Designing a nanobody against ribosomal protein L17

The target is L17 from Armatimonas, a protein of the large (50S) ribosomal subunit.

Target sequence: MRHRIGGRQFGLASDARIALLKGLLRSMIIYKKIETTEARAKEIQPMVEKLVTRAKDDSVHSRRIARAAIGGKSASDEDIVKELFTVIAPNFKDRPGGYTRMAHKSVRRGDGAPVVVLEFVND

Starting nanobody: QVQLVETGGGLVQTGGSLRLSCKASGRTSSLIDMGWFRQAPGKERDFVAKIIIRFRIPTYADSVKGRFTISRDNASNMVYLLMNNLKPEDTAVYYCAAGTRFIAFLNPEDQFDYWGQGTQVTVSS

Modelled complex:
Amino acid sequence: MRHRIGGRQFGLASDARIALLKGLLRSMIIYKKIETTEARAKEIQPMVEKLVTRAKDDSVHSRRIARAAIGGKSASDEDIVKELFTVIAPNFKDRPGGYTRMAHKSVRRGDGAPVVVLEFVND
Amino acid sequence: QVQLVETGGGLVQTGGSLRLSCKASGRTSSLIDMGWFRQAPGKERDFVAKIIIRFRIPTYADSVKGRFTISRDNASNMVYLLMNNLKPEDTAVYYCAAGTRFIAFLNPEDQFDYWGQGTQVTVSS
């Protein structure tokens, strides 16, 4: 049996789910505040915060890792990486973690899934 | 609190071009994206294009890629849709839309908080 660092067993993630998570990461950087289900927010919150921590050390290596995490090869994806490194991460340089917060907002029509706002803190 | 006003619609022949304009006024500093939708008679409103204002990142529906260009005027809250090589199937009322947030589980049109009244584009054969 193969092990995954980070708690997921090999073969459980799908290409569609990976693309969804990368899209949510991009949206967090673009909008700074997103609404999604609580389950999705709990899944992406540590990913967003890890990106911010890495982006405090601006290097060719750290930008390459961020680019891979948010997915995409277009010029517009480079602007998103630039925003993470030059705007978002500098706001948190003296903060060791806790860059985002999650607040309950509503329940989704149809299935009643809890909806939260996930956003960067403004303090 | 944001008002959107479209201009530039009209009648054009197949293969022709039109440029739609949208002016945002009011509390526009919170806007993150602006875009265009269209609705043909008896059909649902369809996404056409959007632009992320700060980054000028465009996104297009597949049916208009390569023919339509969305752009933003740096000096104003104007967004344009340049429509080239128009086809009869492009006939619709075109609506400007603007938004402040991203809701991950919603259809594209439900992402936008503010809407214009629409402008008619008619493409004759």

The site on the target combines helical residues, including Ile30, Tyr31, Asp79 and Glu83, with strand residues, including Lys33 to Thr37, Arg108 and Val115. Numbering runs sequentially along each chain and follows no antibody scheme.

All the structures and binding outcomes here are computed, and none has been measured. Each step makes substitutions in the binding loops (CDR1 to CDR3) of the running best, which at first is the starting nanobody.

1. Is it true that Phe105Tyr, in CDR3, would leave binding unaffected? Yes, predicted binding is essentially unchanged, and Phe105 stays. The phenylalanine lies against target Thr36, Arg108 and Val115. Tyrosine keeps those contacts and also reaches target Glu35, so the site seems to accommodate the hydroxyl without rewarding it.

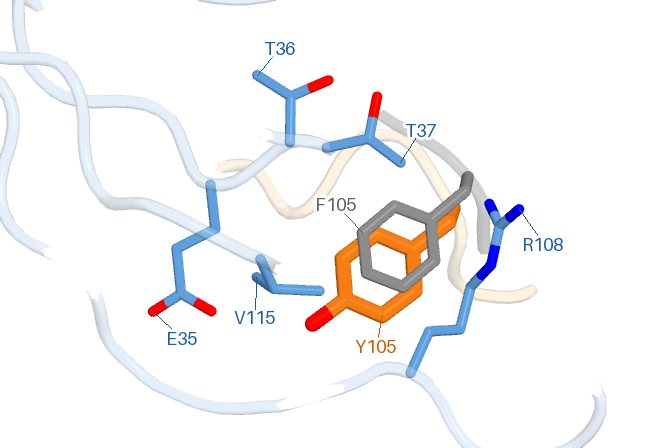
Phe105Tyr, with the old side chain in gray, the new one in orange, and target Glu35, Thr36, Thr37, Arg108 and Val115 in blue. The close-ups each come from a single predicted structure, whose polar contacts are dashed; the text goes by what most predictions agree on, which may be fewer bonds.

2. Is the effect of Ile52Lys/Phe105Leu, in CDR2 and CDR3, on affinity positive, negative or null? Strongly negative in the prediction, and both are discarded. Beforehand, binder Ile52 rests on target Ile30 and binder Phe105 on the target's strands; afterward, the nanobody cannot be placed reliably. A charge at a hydrophobic contact and the loss of an aromatic ring could each be costly, but their effects cannot be separated.

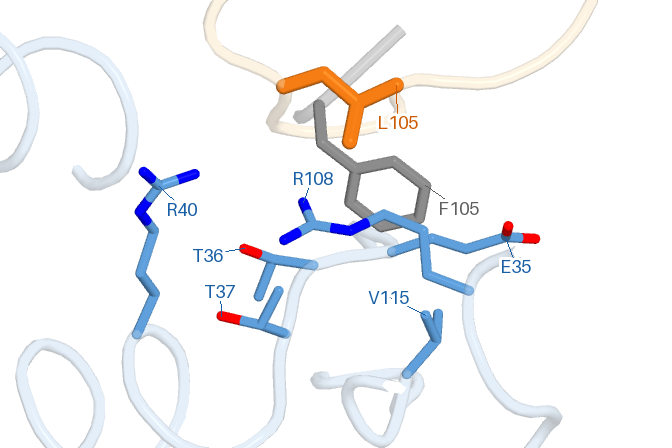
Phe105Leu, shown with target Glu35, Thr36, Thr37, Arg40, Arg108 and Val115.

3. What is the verdict on Ile52Leu/Ile103Arg, in CDR2 and CDR3? Detrimental to predicted binding, so both isoleucines remain. Leu52 keeps the contact with target Ile30 and adds Tyr31. Arg103 lies against target Glu35, as isoleucine does, and forms a salt bridge with it. However, it also approaches target Lys105, while binder Arg101 ends up near target Lys33. Repulsion may outweigh the gains, though neither substitution is tested alone.

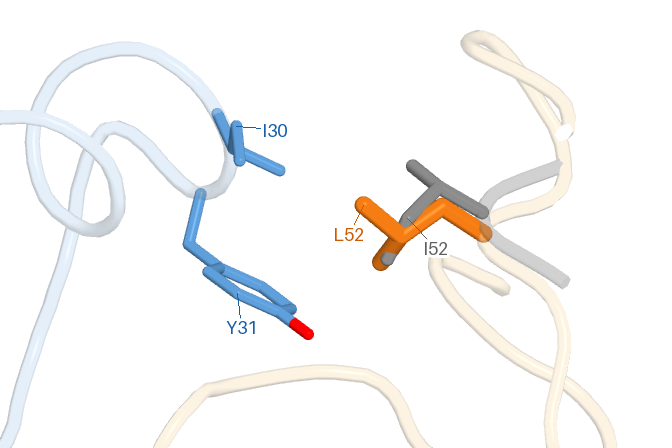
Ile52Leu beside target Ile30 and Tyr31.

4. Would you estimate that Arg101Ser, in CDR3, improves, impairs or maintains binding? It is predicted to impair binding, and Arg101 is kept. Arginine only grazes target Tyr31 and Glu35, and serine is similarly marginal at target Tyr31 and Lys33. These contacts do not explain the loss.

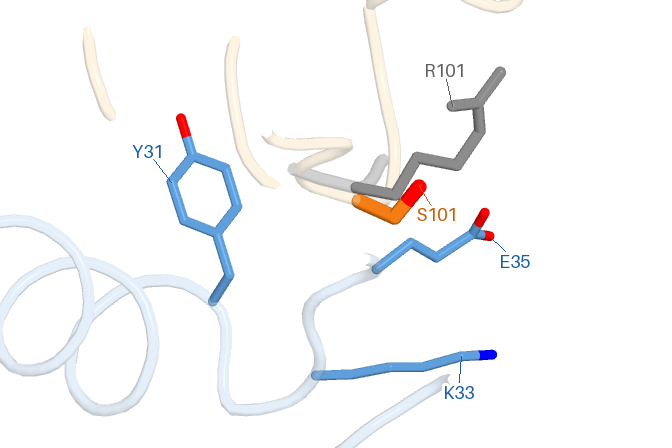
Arg101Ser with target Tyr31, Lys33 and Glu35.

5. Is it correct to say that the Arg54Tyr variant, altered in CDR2, outperforms the running best? Yes, its predicted binding is better, and it becomes the running best. Arginine forms a salt bridge with target Glu83 but sits close to the positive charge of target Lys32. Tyrosine makes no lasting contact, and binder Ile57 trades target Ile80 for Asp79. Relief of repulsion, or a resettling of the loop, may be worth more than the salt bridge in this version of the nanobody.

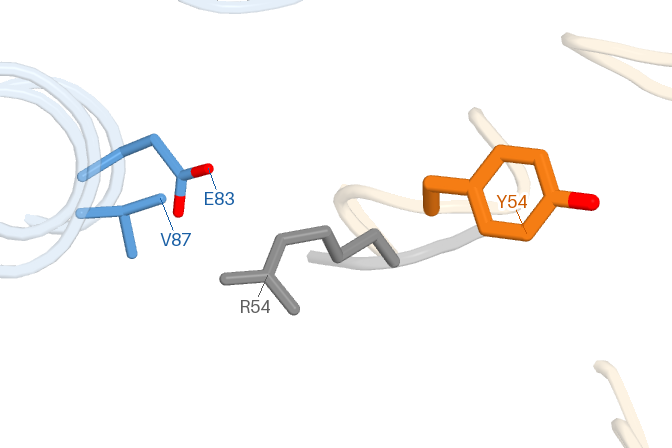
Arg54Tyr with target Glu83 and Val87.

6. Would Ile57Glu, in CDR2, leave binding unaffected? No, modelled binding rises, and Glu57 is carried forward alongside Tyr54. Isoleucine touches target Ser76 and Asp79, whereas glutamate keeps only Asp79 and brings a like charge near it. A polar side chain may suit this polar patch, but neighboring acids should repel, so the contacts leave the gain unexplained.

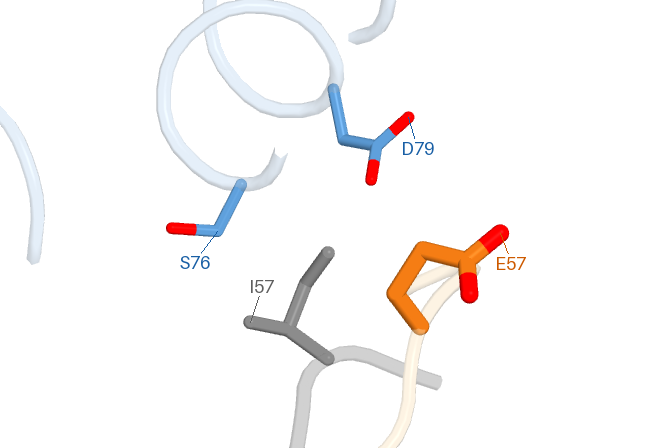
Ile57Glu beside target Ser76 and Asp79.

7. Is the effect of Phe105Val, in CDR3, positive, negative or null? Negative for computed affinity, so Phe105 stays. In the running best, its ring spans target Thr36, Thr37, Arg108 and Val115, while valine merely brushes target Glu35. The nanobody shifts: its Asp33 gains a hydrogen bond to target Tyr31 and its Arg56 a salt bridge to target Asp79, but its Glu57 and Phe102 leave target Asp79 and Ser27, respectively. Valine is probably too short to anchor the loop on the strands.

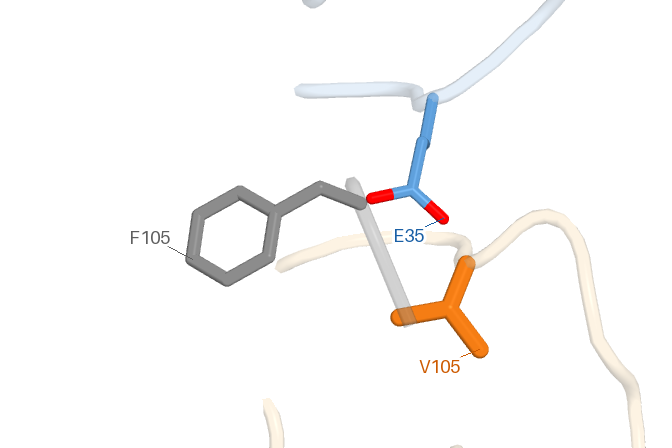
Phe105Val near target Glu35, with the old binder superimposed on the new pose.

8. What is the verdict on Phe102Tyr, in CDR3? Neutral for predicted binding, and Phe102 is retained. Either ring nestles against target Ser27, Tyr31 and Ile34, with a main-chain hydrogen bond to target Glu35. Tyrosine adds a hydrogen bond to target Ser27, which may only repay the cost of taking its hydroxyl out of water.

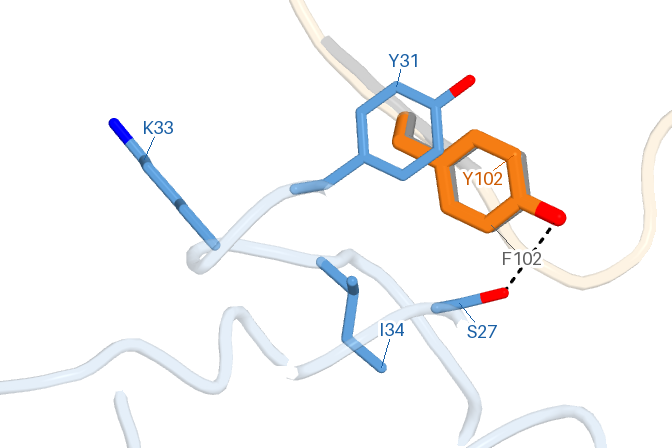
Phe102Tyr among target Ser27, Tyr31, Lys33 and Ile34.

9. Is Glu57Asp, in CDR2, likely to improve, impair or maintain binding? It is expected to impair binding, so Glu57 remains. Glutamate rests against target Asp79, while aspartate only skims target Ile30 and Ser76. Shorter by one methylene, it seems to keep the charge while losing the reach. A new contact between binder Ala104 and target Thr36 does not compensate.

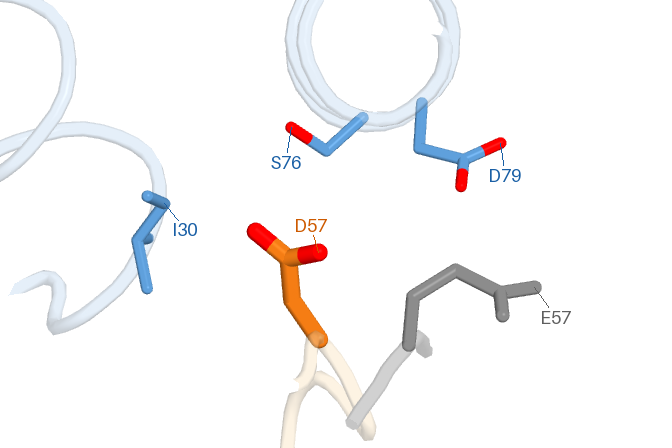
Glu57Asp with target Ile30, Ser76 and Asp79.

10. Does the Tyr54Ile variant, altered in CDR2, outperform the running best? No, it underperforms in predicted binding, and Tyr54 is kept. Tyrosine hardly meets target Lys32 and Glu83, whereas isoleucine presses against target Ile30, Ile80 and Glu83. Binder Asp33 also gains packing and a hydrogen bond with target Tyr31, but binder Glu57 comes away from target Asp79. That rearrangement may be the cost; in any case, added contacts do not guarantee a better design.

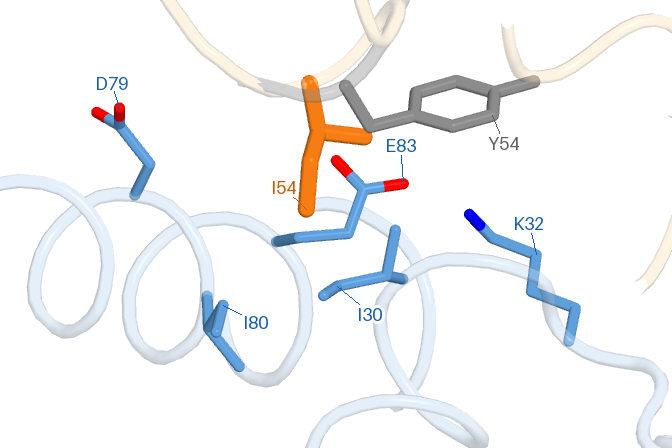
Tyr54Ile with target Ile30, Lys32, Asp79, Ile80 and Glu83, the old binder overlaid on the new pose.

11. Is it true that Asp33Lys, in CDR1, would leave binding unaffected? No, predicted binding drops, and the substitution is set aside. Both side chains make only glancing contact with target Tyr31, so the charge reversal may act indirectly. Binder Glu57 loses its packing against target Asp79, binder Arg101 forms a salt bridge with target Glu35 but nears target Lys105, and binder Ala104 meets target Thr36. None of these is clearly the cause.

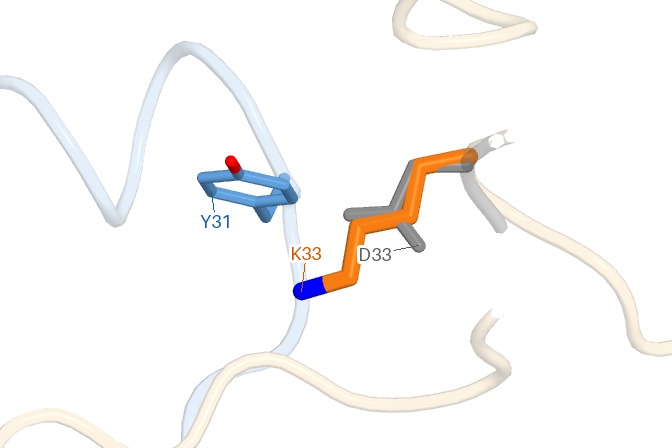
Asp33Lys beside target Tyr31.

12. Is the effect of Asp33Ile/Phe102Leu, in CDR1 and CDR3, positive, negative or null? Sharply negative for predicted affinity, and neither is kept. In the running best, Asp33 scarcely reaches target Tyr31, while Phe102 sits against target Ser27, Tyr31 and Ile34 and bonds to the backbone of target Glu35. The variant has no dependable bound arrangement. Losing the ring is a plausible cause, but the hydrophobic replacement for Asp33 could also be responsible.

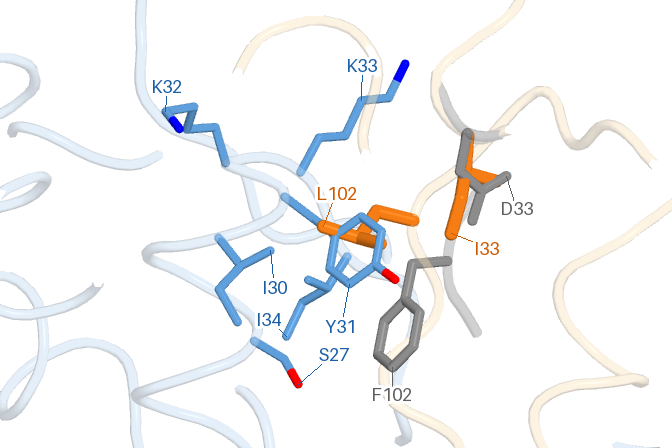
Asp33Ile/Phe102Leu, laid onto the earlier design's pose, with target Ser27 and Ile30 through Ile34.

13. What is the verdict on Asp33Glu/Glu57Thr, in CDR1 and CDR2? Beneficial for predicted binding, and both join the running best. Where aspartate only brushes target Tyr31, the longer Glu33 lies against it and makes a hydrogen bond. Thr57 preserves the contact with target Asp79 and replaces a meeting of like charges with a hydrogen bond. Both changes make chemical sense, but the gain can only be assigned to the pair.

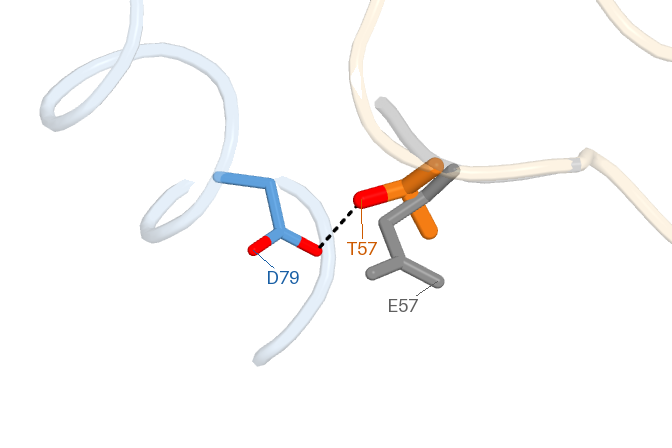
Glu57Thr beside target Asp79.

14. Would you expect Tyr54Arg, in CDR2, to improve, impair or maintain binding? It is predicted to maintain binding, so Tyr54 stays. Both residues now make a backbone hydrogen bond with target Lys32, and arginine also leans against that lysine. The advantage of tyrosine in step 5 thus appears to depend on the surrounding binder residues, of which 33 and 57 have since changed.

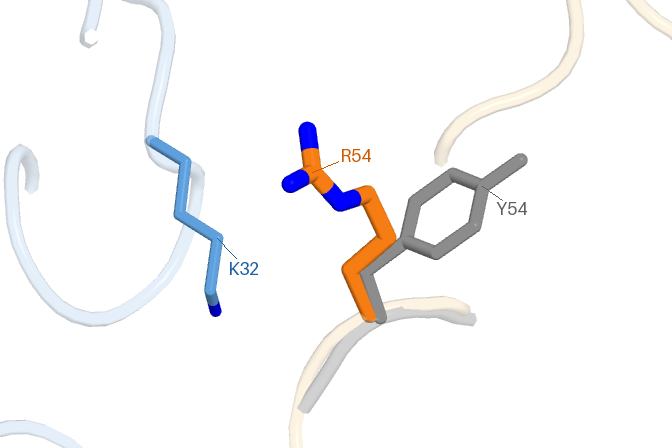
Tyr54Arg beside target Lys32.

15. Is it correct to say that the Phe105His variant, altered in CDR3, outperforms the running best? No, its modelled binding is weaker, and Phe105 is retained. Histidine gives up target Thr36, Thr37, Arg108 and Val115 for target Leu20, while binder Ala104 picks up target Thr36. Its smaller, more polar ring seems a poor match for the surface that phenylalanine and tyrosine both cover.

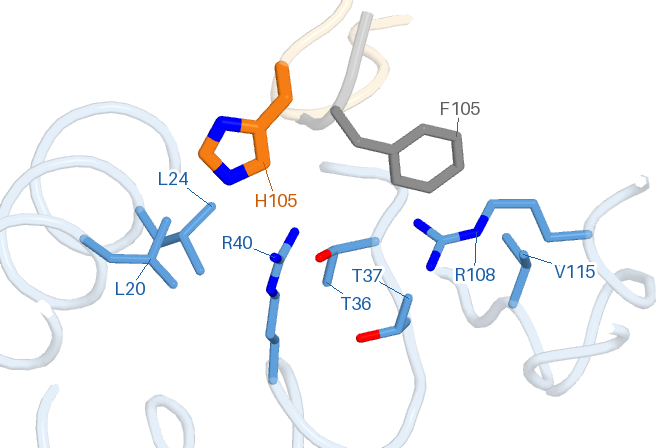
Phe105His with target Leu20, Leu24, Thr36, Thr37, Arg40, Arg108 and Val115.

The overall best is the design from step 13, which differs from the start by Asp33Glu/Arg54Tyr/Ile57Thr. Its predicted binding is far better than that of the starting nanobody, and its interface is modelled with confidence.

Final nanobody: QVQLVETGGGLVQTGGSLRLSCKASGRTSSLIEMGWFRQAPGKERDFVAKIIIYFRTPTYADSVKGRFTISRDNASNMVYLLMNNLKPEDTAVYYCAAGTRFIAFLNPEDQFDYWGQGTQVTVSS

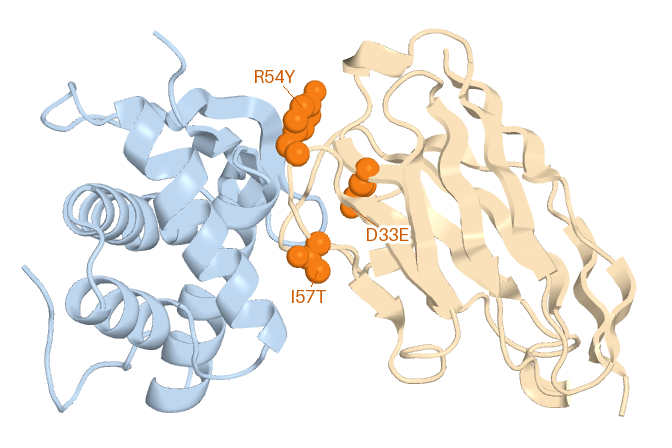
The whole final complex, with the target in pale blue, the binder in pale orange and the side chains of Asp33Glu/Arg54Tyr/Ile57Thr as orange spheres.

What does this target want from a binder? The predictions favor a CDR3 whose backbone, at Phe102 and Ala104, hydrogen-bonds to that of target Glu35, with large aromatic side chains on either side. Binder Phe102 covers target Ser27, Tyr31 and Ile34, and binder Phe105 covers target Thr36, Thr37, Arg108 and Val115. Tyrosine serves about equally well at either position.

On the helices, the favored design sets hydrophobic Ile32, Ile52 and Phe55 around target Ile30 and Tyr31, and adds polar partners. Binder Glu33 and Lys50 hydrogen-bond to target Tyr31, binder Thr57 does so to target Asp79, and binder Arg56 forms a salt bridge with target Glu83. Glu33 and Thr57 are supported as a pair, while Ile32, Lys50, Phe55 and Arg56 are never varied. Binder position 54 suits tyrosine, with arginine on par in the final setting.

The predictions disfavor valine or histidine at binder position 105, serine at 101, aspartate at 57, isoleucine at 54 and lysine at 33, as well as Ile52Leu/Ile103Arg. The largest predicted losses come from Ile52Lys/Phe105Leu and Asp33Ile/Phe102Leu, each of which combines the removal of a CDR3 ring with a change of charge elsewhere.